The target is a co-chaperone DjlA N-terminal domain-containing protein from Alphaproteobacteria.

Target sequence: MISHQDALIYTMVMVSAADNDITDAELSAMARRVRYLPVFAGFDSERLTEVTRDCAARLGEEDGLDNTLILIRDALSKKMRETAYVFACEIVLSDGEISQEELRILELIRHRLDIDRLVGSAIERAMAARYLRPGDV

Starting antibody Fv, with VH and VL each numbered sequentially: VH: EVQLVQSGAEVKKPGSSVKVSCKASGGTFTKATFSWVRQAPGQGLEWMGGISVFAGTANYAQKFQGRVTITADESTSTAYMELSSLRSEDTAVYYCARSVSIPGGGAYSWGQGTLVTVSS VL: NFMLTQPHSVSESPGKTVTISCTRSSGDIRDYYVYWYQQRPGSAPTTVIYRNNKRPSGVPDRFSGSIDSSSNSASLTISGLKTEDEADYYCQSHGYFSAFTVFGGGTKLTVL

Structure prediction before any mutation:
């Protein structure tokens, strides 16, 4: 029902909002990802605010989280579900301290998008390495 | 600091409607979520519904579906709750509460409450 | 379609610690946010805890919130109890991002 590009944006909205309000700064960060990543080639960047608001509306419904995860899953190929999980992990790990809410949302995304356990672990490890904190050196 | 000021007390007859206002100052109104909660005398808090100004959508508790309408007016920074087909059991204090653009993103600020009395 | 069950009343002496429980009837509490509100007689509620364990600005750190997945419950803990803490306390819960929410029945805290 929704496009694969909209589904990837929905994934980023869910993770960005998990422990915070959706701020103008978060919208700007999403706009930069949409502008520069190859998977968003041809996406009309003026639609980003509309897609974000549509996501928020769906999430606010009674069974909104479950129904939105179904929508995302159905819009993405198996490979694109892995791309979605990369975006989710990157957002969580790049934002400093990881909240319990963010960990729970990552768990839901991994399970509901049917991410292969080995692939999911590889993505998690790769992103942890990319965002290594000074205290872990 | 967000402040919420609600309209004054009302006395209504059964079968009529009431519209309670909730004017917000402080914060960004277009990023607000408003909930309406009522409390009958001696009773607990009961959620009626709410509106996300950011998403442009209202959601209602099943008990009130069809009788309640929740709206927001950006030009006046005011949220509204209208309850129709009033009955004596609708006598309660009606509160508005405001949070950030996604429900659960932040602490709620509460209005002072509006007493609505339904009597014949 | 779930309920939040709170004890009807609790009491404790000034200076002591009290814990108020909020038990969820169905669904895993880890998938929900929990809030706690204080309401003094004749007053509007005020938020003392949001998102399980966070305090709004101005709420003393002797107020704390927690969740326990094994009992499927949340708790509000008030340490160093003061007579001004005497009030009704309500828990509230909704799923992540969801507008749909439920309140517990409320707990009357008496400080003796």
């Amino acid at each position: 029902m929704i496009s694969h590009q909209d589904a990837l944006i929905y994934t980023m909205v869910m993770v960005s909002a998990a422990d915070n309000d959706i701020t103008d700064a978060e919208l700007s960060a999403m706009a930069r990802r949409v502008r520069y990543l190859p998977v968003f080639a041809g996406f009309d960047s003026e639609r980003l605010t509309e897609v974000t608001r549509d996501c928020a509306a769906r999430l606010g419904e009674e069974d909104g989280l479950d129904n939105t995860l179904i929508l995302i899953r159905d819009a993405l190929s198996k490979k694109m579900r892995e791309t979605a999980y990369v975006f989710a992990c990157e957002i969580v790990l790049s934002d400093g301290e990881i909240s319990q809410e963010e960990l729970r949302i990552l768990e839901l995304i991994r399970h509901r998008l049917d991410i292969d356990r080995l692939v999911g672990s590889a993505i998690e490890r790769a992103m942890a390495a990319r965002y290594l904190r000074p205290g872990d050196v | 600091e967000v402040q919420l000021v609600q309209s004054g007390a009302e006395v209504k007859k059964p079968g009529s409607s009431v519209k309670v206002s909730c004017k917000a100052s402080g914060g960004t109104f277009t990023k607000a979520t408003f909930s309406w909660v009522r409390q009958a005398p001696g009773q607990g808090l009961e959620w009626m519904g709410g509106i996300s100004v950011f998403a442009g959508t209202a959601n209602y508790a099943q008990k009130f579906q069809g009788r309640v309408t929740i709206t927001a007016d950006e030009s006046t920074s005011t949220a509204y709750m209208e309850l129709s087909s009033l009955r004596s059991e609708d006598t309660a204090v009606y509160y508005c509460a405001r949070s950030v653009s996604i429900p659960g993103g932040g602490a709620y600020s509460w209005g002072q409450g509006t007493l609505v009395t339904v009597s014949s | 379609n779930f309920m939040l069950t709170q004890p009807h009343s609790v009491s404790e002496s000034p200076g002591k610690t009290v814990t108020i429980s909020c038990t969820r009837s169905s669904g895993d509490i880890r998938d929900y946010y929990v809030y706690w509100y204080q309401q003094r007689p004749g007053s509007a509620p005020t938020t003392v805890i949001y998102r399980n364990n966070k305090r709004p600005s101005g709420v003393p750190d002797r107020f704390s919130g927690s969740i326990d997945s094994s009992s499927n419950s949340a708790s509000l803990t008030i340490s160093g109890l003061k007579t001004e803490d005497e009030a009704d306390y309500y828990c509230q819960s909704h799923g992540y991002f969801s507008a749909f929410t439920v309140f517990g029945g409320g707990t009357k805290l008496t400080v003796l």

Every structure and binding outcome described here comes from a computational prediction, and none has been measured.

## Trial 1: VL A99Q

Problem: What happens when VL A99Q puts a longer, polar side chain in place of an alanine in CDR-L3?

Solution: The variant is a far poorer predicted binder, so the starting design remains the reference, the best design so far. VL A99 makes a backbone-to-backbone hydrogen bond with target G60, whereas the glutamine variant cannot be placed reliably on the target. Glutamine has the same backbone groups, so the difficulty may lie in fitting its side chain where the chains run close together.

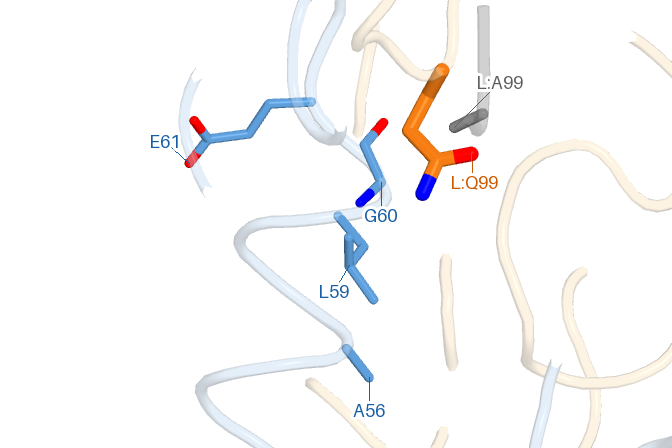
VL A99Q is overlaid on the reference pose near target L59, G60 and E61, with the old side chain gray, the new one orange and target residues blue. Each close-up shows one of several predicted models, with close polar atoms joined by dashes; the description keeps to bonds found in a majority of the models.

## Trial 2: VH G105D

Problem: How does CDR-H3 respond to VH G105D, which gives a glycine position an acidic side chain?

Solution: The replacement is predicted to destabilize the complex severely and is dropped. VH G105 has no lasting contact with the target, and the variant's pose is uncertain, so contacts do not explain the loss. The loop may need glycine's small size or flexibility, and the acidic target loop that CDR-H3 faces may also repel aspartate.

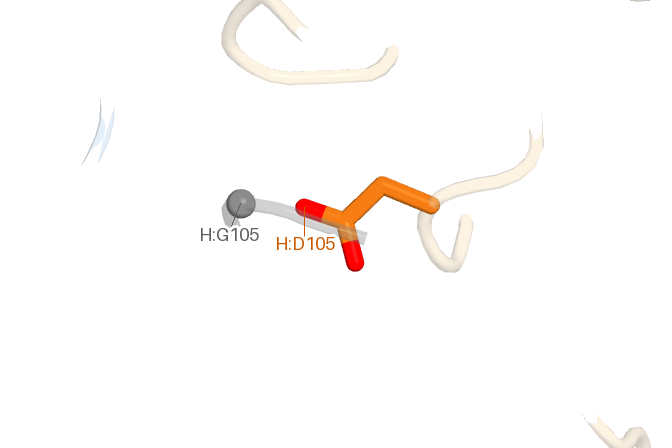
VH G105D is overlaid on the reference pose, with no target residue near enough to draw.

## Trial 3: VL F100L

Problem: VL F100L keeps a hydrophobic side chain in CDR-L3 but removes its ring. What follows?

Solution: This is expected to hurt badly, and phenylalanine stays. VL F100 rests against target E61 and E62, while leucine yields no dependable pose. Glutamate has a nonpolar stretch beneath its charged tip, which a broad, flat ring plausibly covers better than a branched side chain does.

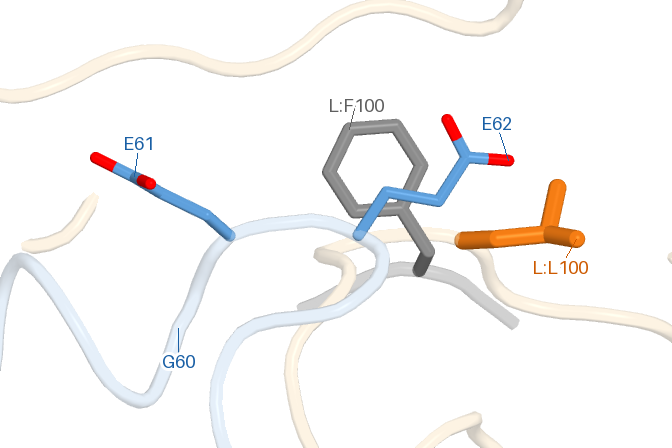
VL F100L is shown on the reference pose beside target G60, E61 and E62.

## Trial 4: VL F97I and VL S98R

Problem: What is the joint effect of VL F97I and VL S98R, which put isoleucine and arginine side by side in CDR-L3?

Solution: The pair is predicted to be strongly deleterious, and neither replacement is kept. VL F97 nestles among target M14, A17, A18, L59, L65 and I105, while VL S98 only grazes target L59 through E62. The variant has no convincing bound arrangement. Isoleucine may fill the hydrophobic patch poorly, or arginine may crowd the adjacent loop, but their effects cannot be separated here.

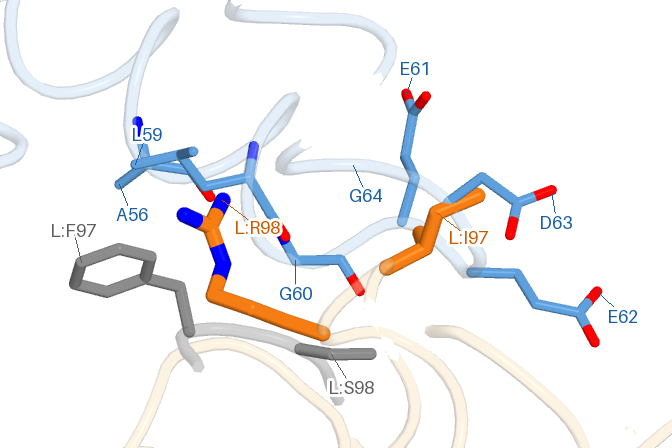
VL F97I and VL S98R are laid onto the reference pose near target A56 and L59 through G64.

## Trial 5: VH F54T and VL K54E

Problem: VH F54T shrinks a side chain in CDR-H2, and VL K54E reverses a charge in CDR-L2. How does the combination fare?

Solution: It gives a much poorer predicted binder, leaving the reference unchanged. VH F54 lies against target T52, R53 and A56 on a helix, and its backbone hydrogen-bonds to R53. VL K54 is only marginally in contact with target E101. The variant's placement is unreliable, and lost aromatic packing, repulsion between glutamates or both could be responsible.

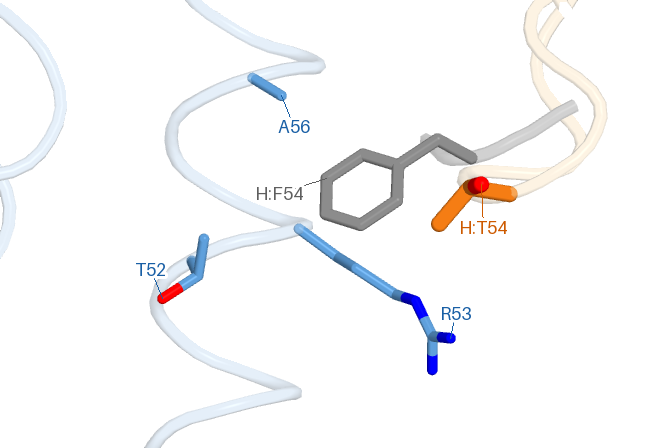
VH F54T appears on the reference pose with target T52, R53 and A56.

## Trial 6: VH S101R

Problem: What does VH S101R do by placing a long, positive side chain in CDR-H3?

Solution: It is predicted to destabilize the complex greatly and is set aside. VH S101 hydrogen-bonds to target D21 through both backbone and side chain, but no trustworthy pose emerges with arginine. A nearby aspartate does not guarantee a salt bridge, and arginine probably needs more room than this position offers.

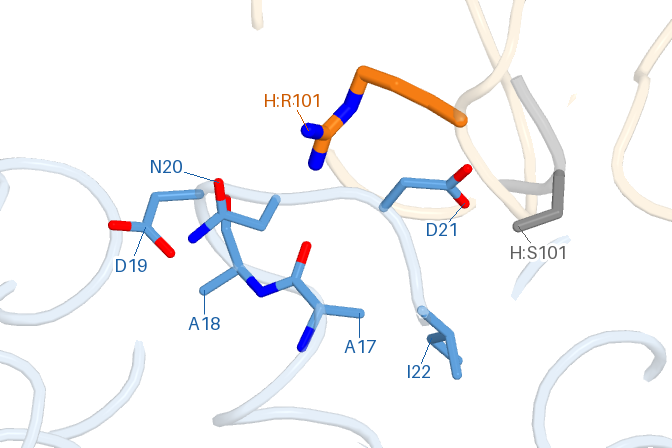
VH S101R is superimposed on the reference pose beside target A17 through I22.

## Trial 7: VH I102E

Problem: VH I102E trades a hydrophobic side chain in CDR-H3 for an acidic one. Which way does the prediction move?

Solution: The replacement is expected to hurt a great deal, so isoleucine remains. VH I102 makes nonpolar contact with target A17 and I22, and the glutamate variant finds no clear binding position. Burying a charge against these residues would likely cost it favorable interactions with water while offering no partner in return.

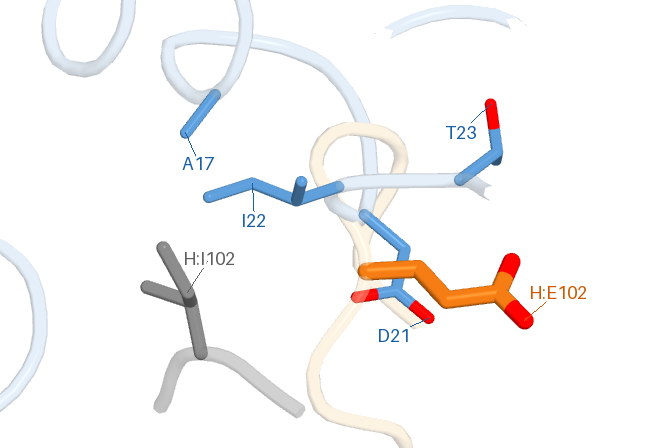
VH I102E is drawn on the reference pose with target A17, D21, I22 and T23.

## Trial 8: VH G105R

Problem: How does a positive side chain, introduced by VH G105R, compare with glycine in CDR-H3?

Solution: The variant is a poorer predicted binder and is not retained. Where glycine has no stable contact, arginine hydrogen-bonds to the backbone of target A17 and A18, and VH F54 gains packing against target I22. Added contacts can evidently come with larger costs. Since both charges fare worse than glycine, size or backbone freedom is a likelier explanation than charge alone.

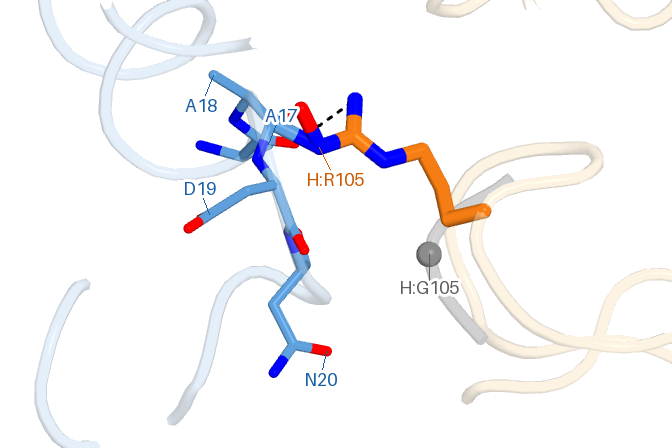
VH G105R is shown with target A17, A18, D19 and N20.

## Trial 9: VH P103V

Problem: What comes of VH P103V, which exchanges a CDR-H3 proline for valine?

Solution: This replacement is predicted to be beneficial, and the variant becomes the reference. Proline makes no persistent contact, whereas valine packs against target A56. In addition, VH K31 gains a hydrogen bond to the backbone of target I22, and VH I102 settles against target D21. Removing proline's backbone constraint may let the loop fit more closely while presenting a small hydrophobic group to the helix.

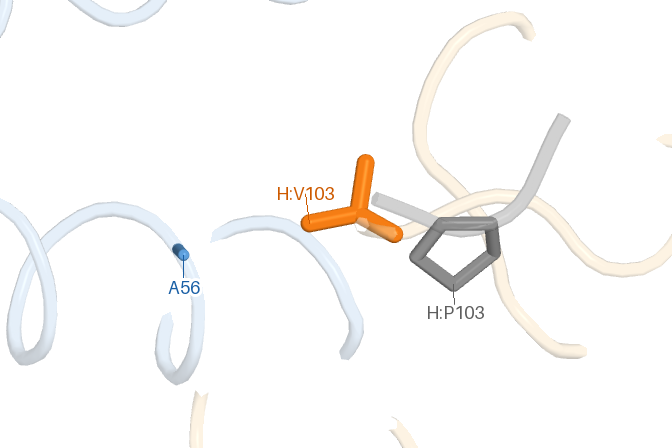
VH P103V is shown next to target A56.

## Trial 10: VH A55W

Problem: VH A55W adds a large aromatic surface to CDR-H2. What is the result?

Solution: It is predicted to be highly deleterious, so the VH P103V design remains the reference. VH A55 sits against target A56 and A57, and the tryptophan variant cannot be positioned with confidence. Alanines facing alanines allow a close approach, which probably leaves no space for so large a ring system.

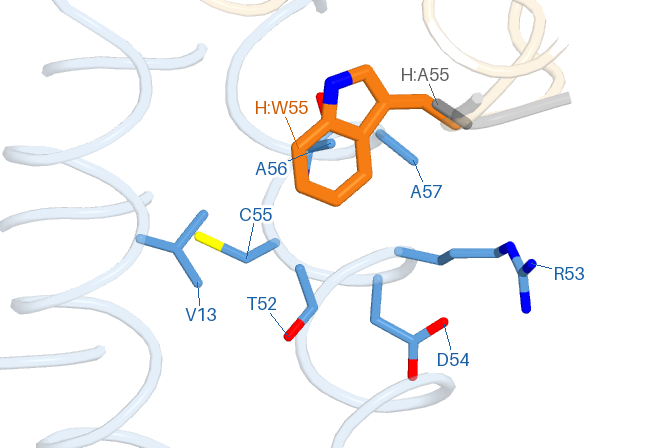
VH A55W is overlaid on the reference pose near target V13 and T52 through A57.

## Trial 11: VH N59L

Problem: What happens when VH N59L swaps a polar CDR-H2 side chain for a nonpolar one of similar size?

Solution: The swap is expected to hurt, and asparagine is kept. Both residues merely brush target G60 and E61, so the contacts offer no explanation. Leucine may simply be less suited to a polar edge of the interface.

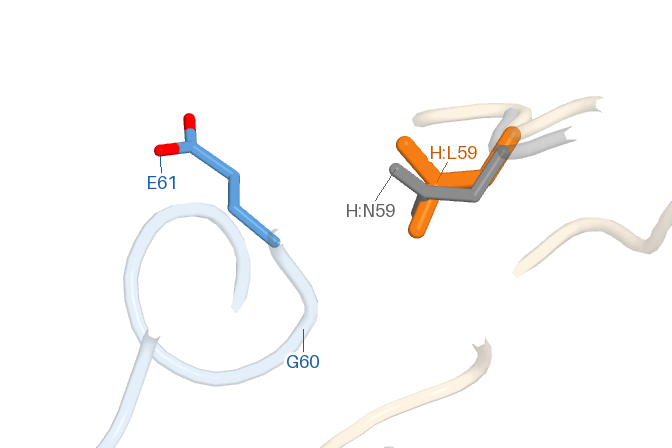
VH N59L is shown beside target G60 and E61.

## Trial 12: VH V100N and VL A99Q

Problem: How does the reference respond to VH V100N in CDR-H3 together with VL A99Q in CDR-L3?

Solution: The pair is predicted to stabilize the complex, and both join VH P103V in the reference. VH V100 lightly touches target D21, and asparagine skims both N20 and D21. At VL position 99, the backbone hydrogen bond with target G60 gives way to a glancing contact.

These faint contacts do not account for the gain, although asparagine may suit the polar target loop. VL A99Q alone is strongly unfavorable in trial 1, which suggests that its effect depends on the surrounding sequence. Neither replacement is tested alone alongside VH V103, so the credit belongs to the pair.

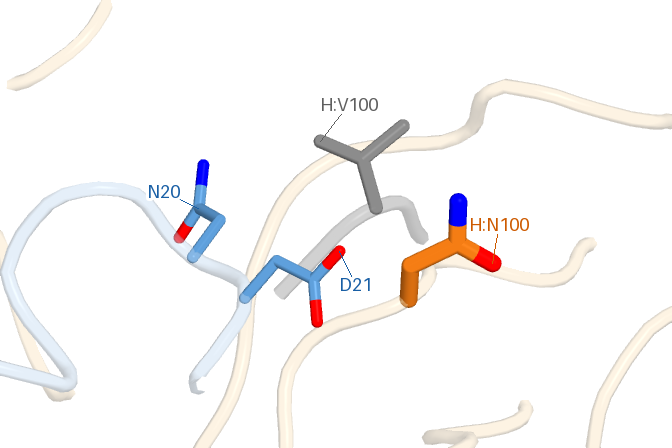
VH V100N is shown with target N20 and D21.

## Trial 13: VH S101N

Problem: What does VH S101N change by exchanging a hydroxyl for an amide in CDR-H3?

Solution: The replacement is predicted to be roughly neutral, and the reference keeps serine. In this reference, VH S101 only grazes target D21, without the hydrogen bonds of the starting design. Asparagine touches target A17, N20 and D21 just as lightly, so one loosely engaged polar residue seems to stand in for another.

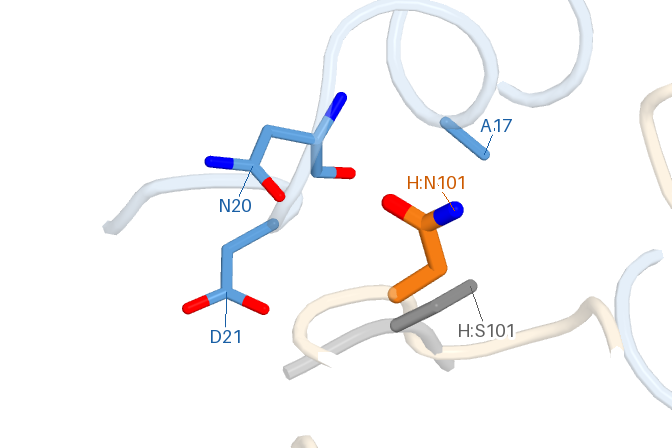
VH S101N is shown near target A17, N20 and D21.

## Trial 14: VH S101G

Problem: What happens when VH S101G removes that side chain altogether?

Solution: The variant is a better predicted binder and becomes the reference. Serine's slight contact with target D21 becomes an equally slight one with N20 and D21, and the main changes lie elsewhere. VH I102 and VH V103 gain backbone-to-backbone hydrogen bonds with target N20, and VH K31 gains a salt bridge with target D21. VL R51 loses its hydrogen bond to the backbone of target D19.

Glycine may let CDR-H3 bend into a shape that pairs with the target backbone. A tight turn would also fit the tolerance for asparagine and the poor result with bulky arginine.

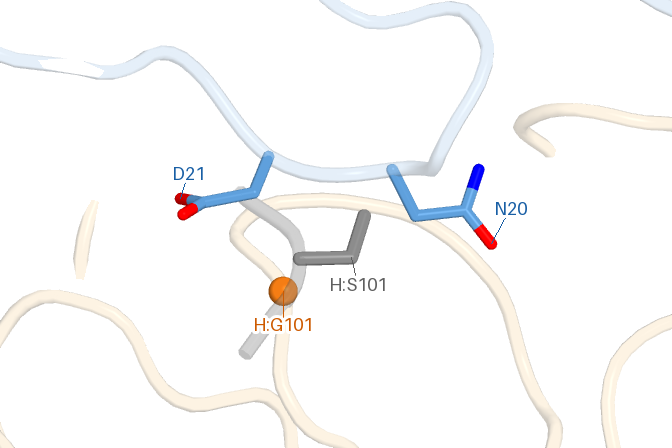
VH S101G is shown beside target N20 and D21.

## What the predictions favor

The best design overall carries VH V100N, VH S101G, VH P103V and VL A99Q. It is a far better predicted binder than the start, and its interface is modelled with confidence.

Final sequence: VH: EVQLVQSGAEVKKPGSSVKVSCKASGGTFTKATFSWVRQAPGQGLEWMGGISVFAGTANYAQKFQGRVTITADESTSTAYMELSSLRSEDTAVYYCARSNGIVGGGAYSWGQGTLVTVSS VL: NFMLTQPHSVSESPGKTVTISCTRSSGDIRDYYVYWYQQRPGSAPTTVIYRNNKRPSGVPDRFSGSIDSSSNSASLTISGLKTEDEADYYCQSHGYFSQFTVFGGGTKLTVL

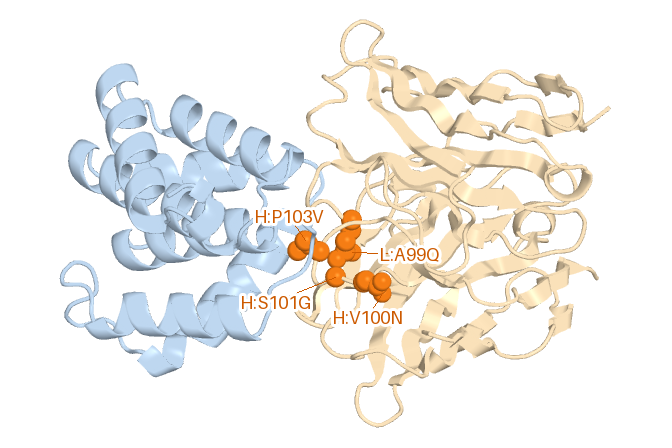
The whole final complex is shown with the target pale blue, the binder pale orange and side chains that differ from the start as orange spheres.

The predictions favor aromatic packing, with VL F97 in the hydrophobic patch around target M14, L59 and I105, VL F100 against target E61 and E62, and VH F54 along the helix bearing target R53. Only VL F100 is tested alone. VL Y33 and VL Y96 add packing around target E101, and VL D28 and VL D31 form salt bridges with target R104, though no trial varies them.

At the target loop from N20 to I22, the favored binder offers backbone hydrogen bonds from CDR-H3, with VH G101 followed by hydrophobic VH I102 and VH V103, while positive VH K31 meets target D21. Polar VH N100 and VL Q99 are supported as a pair, and in the final complex the VL Q99 backbone hydrogen-bonds to target G60.

The predictions also favor keeping VH A55 and VH G105 small and VH N59 polar. They argue against removing the aromatic rings, putting an acidic residue at VH position 102, or adding large side chains at VH positions 55, 101 and 105.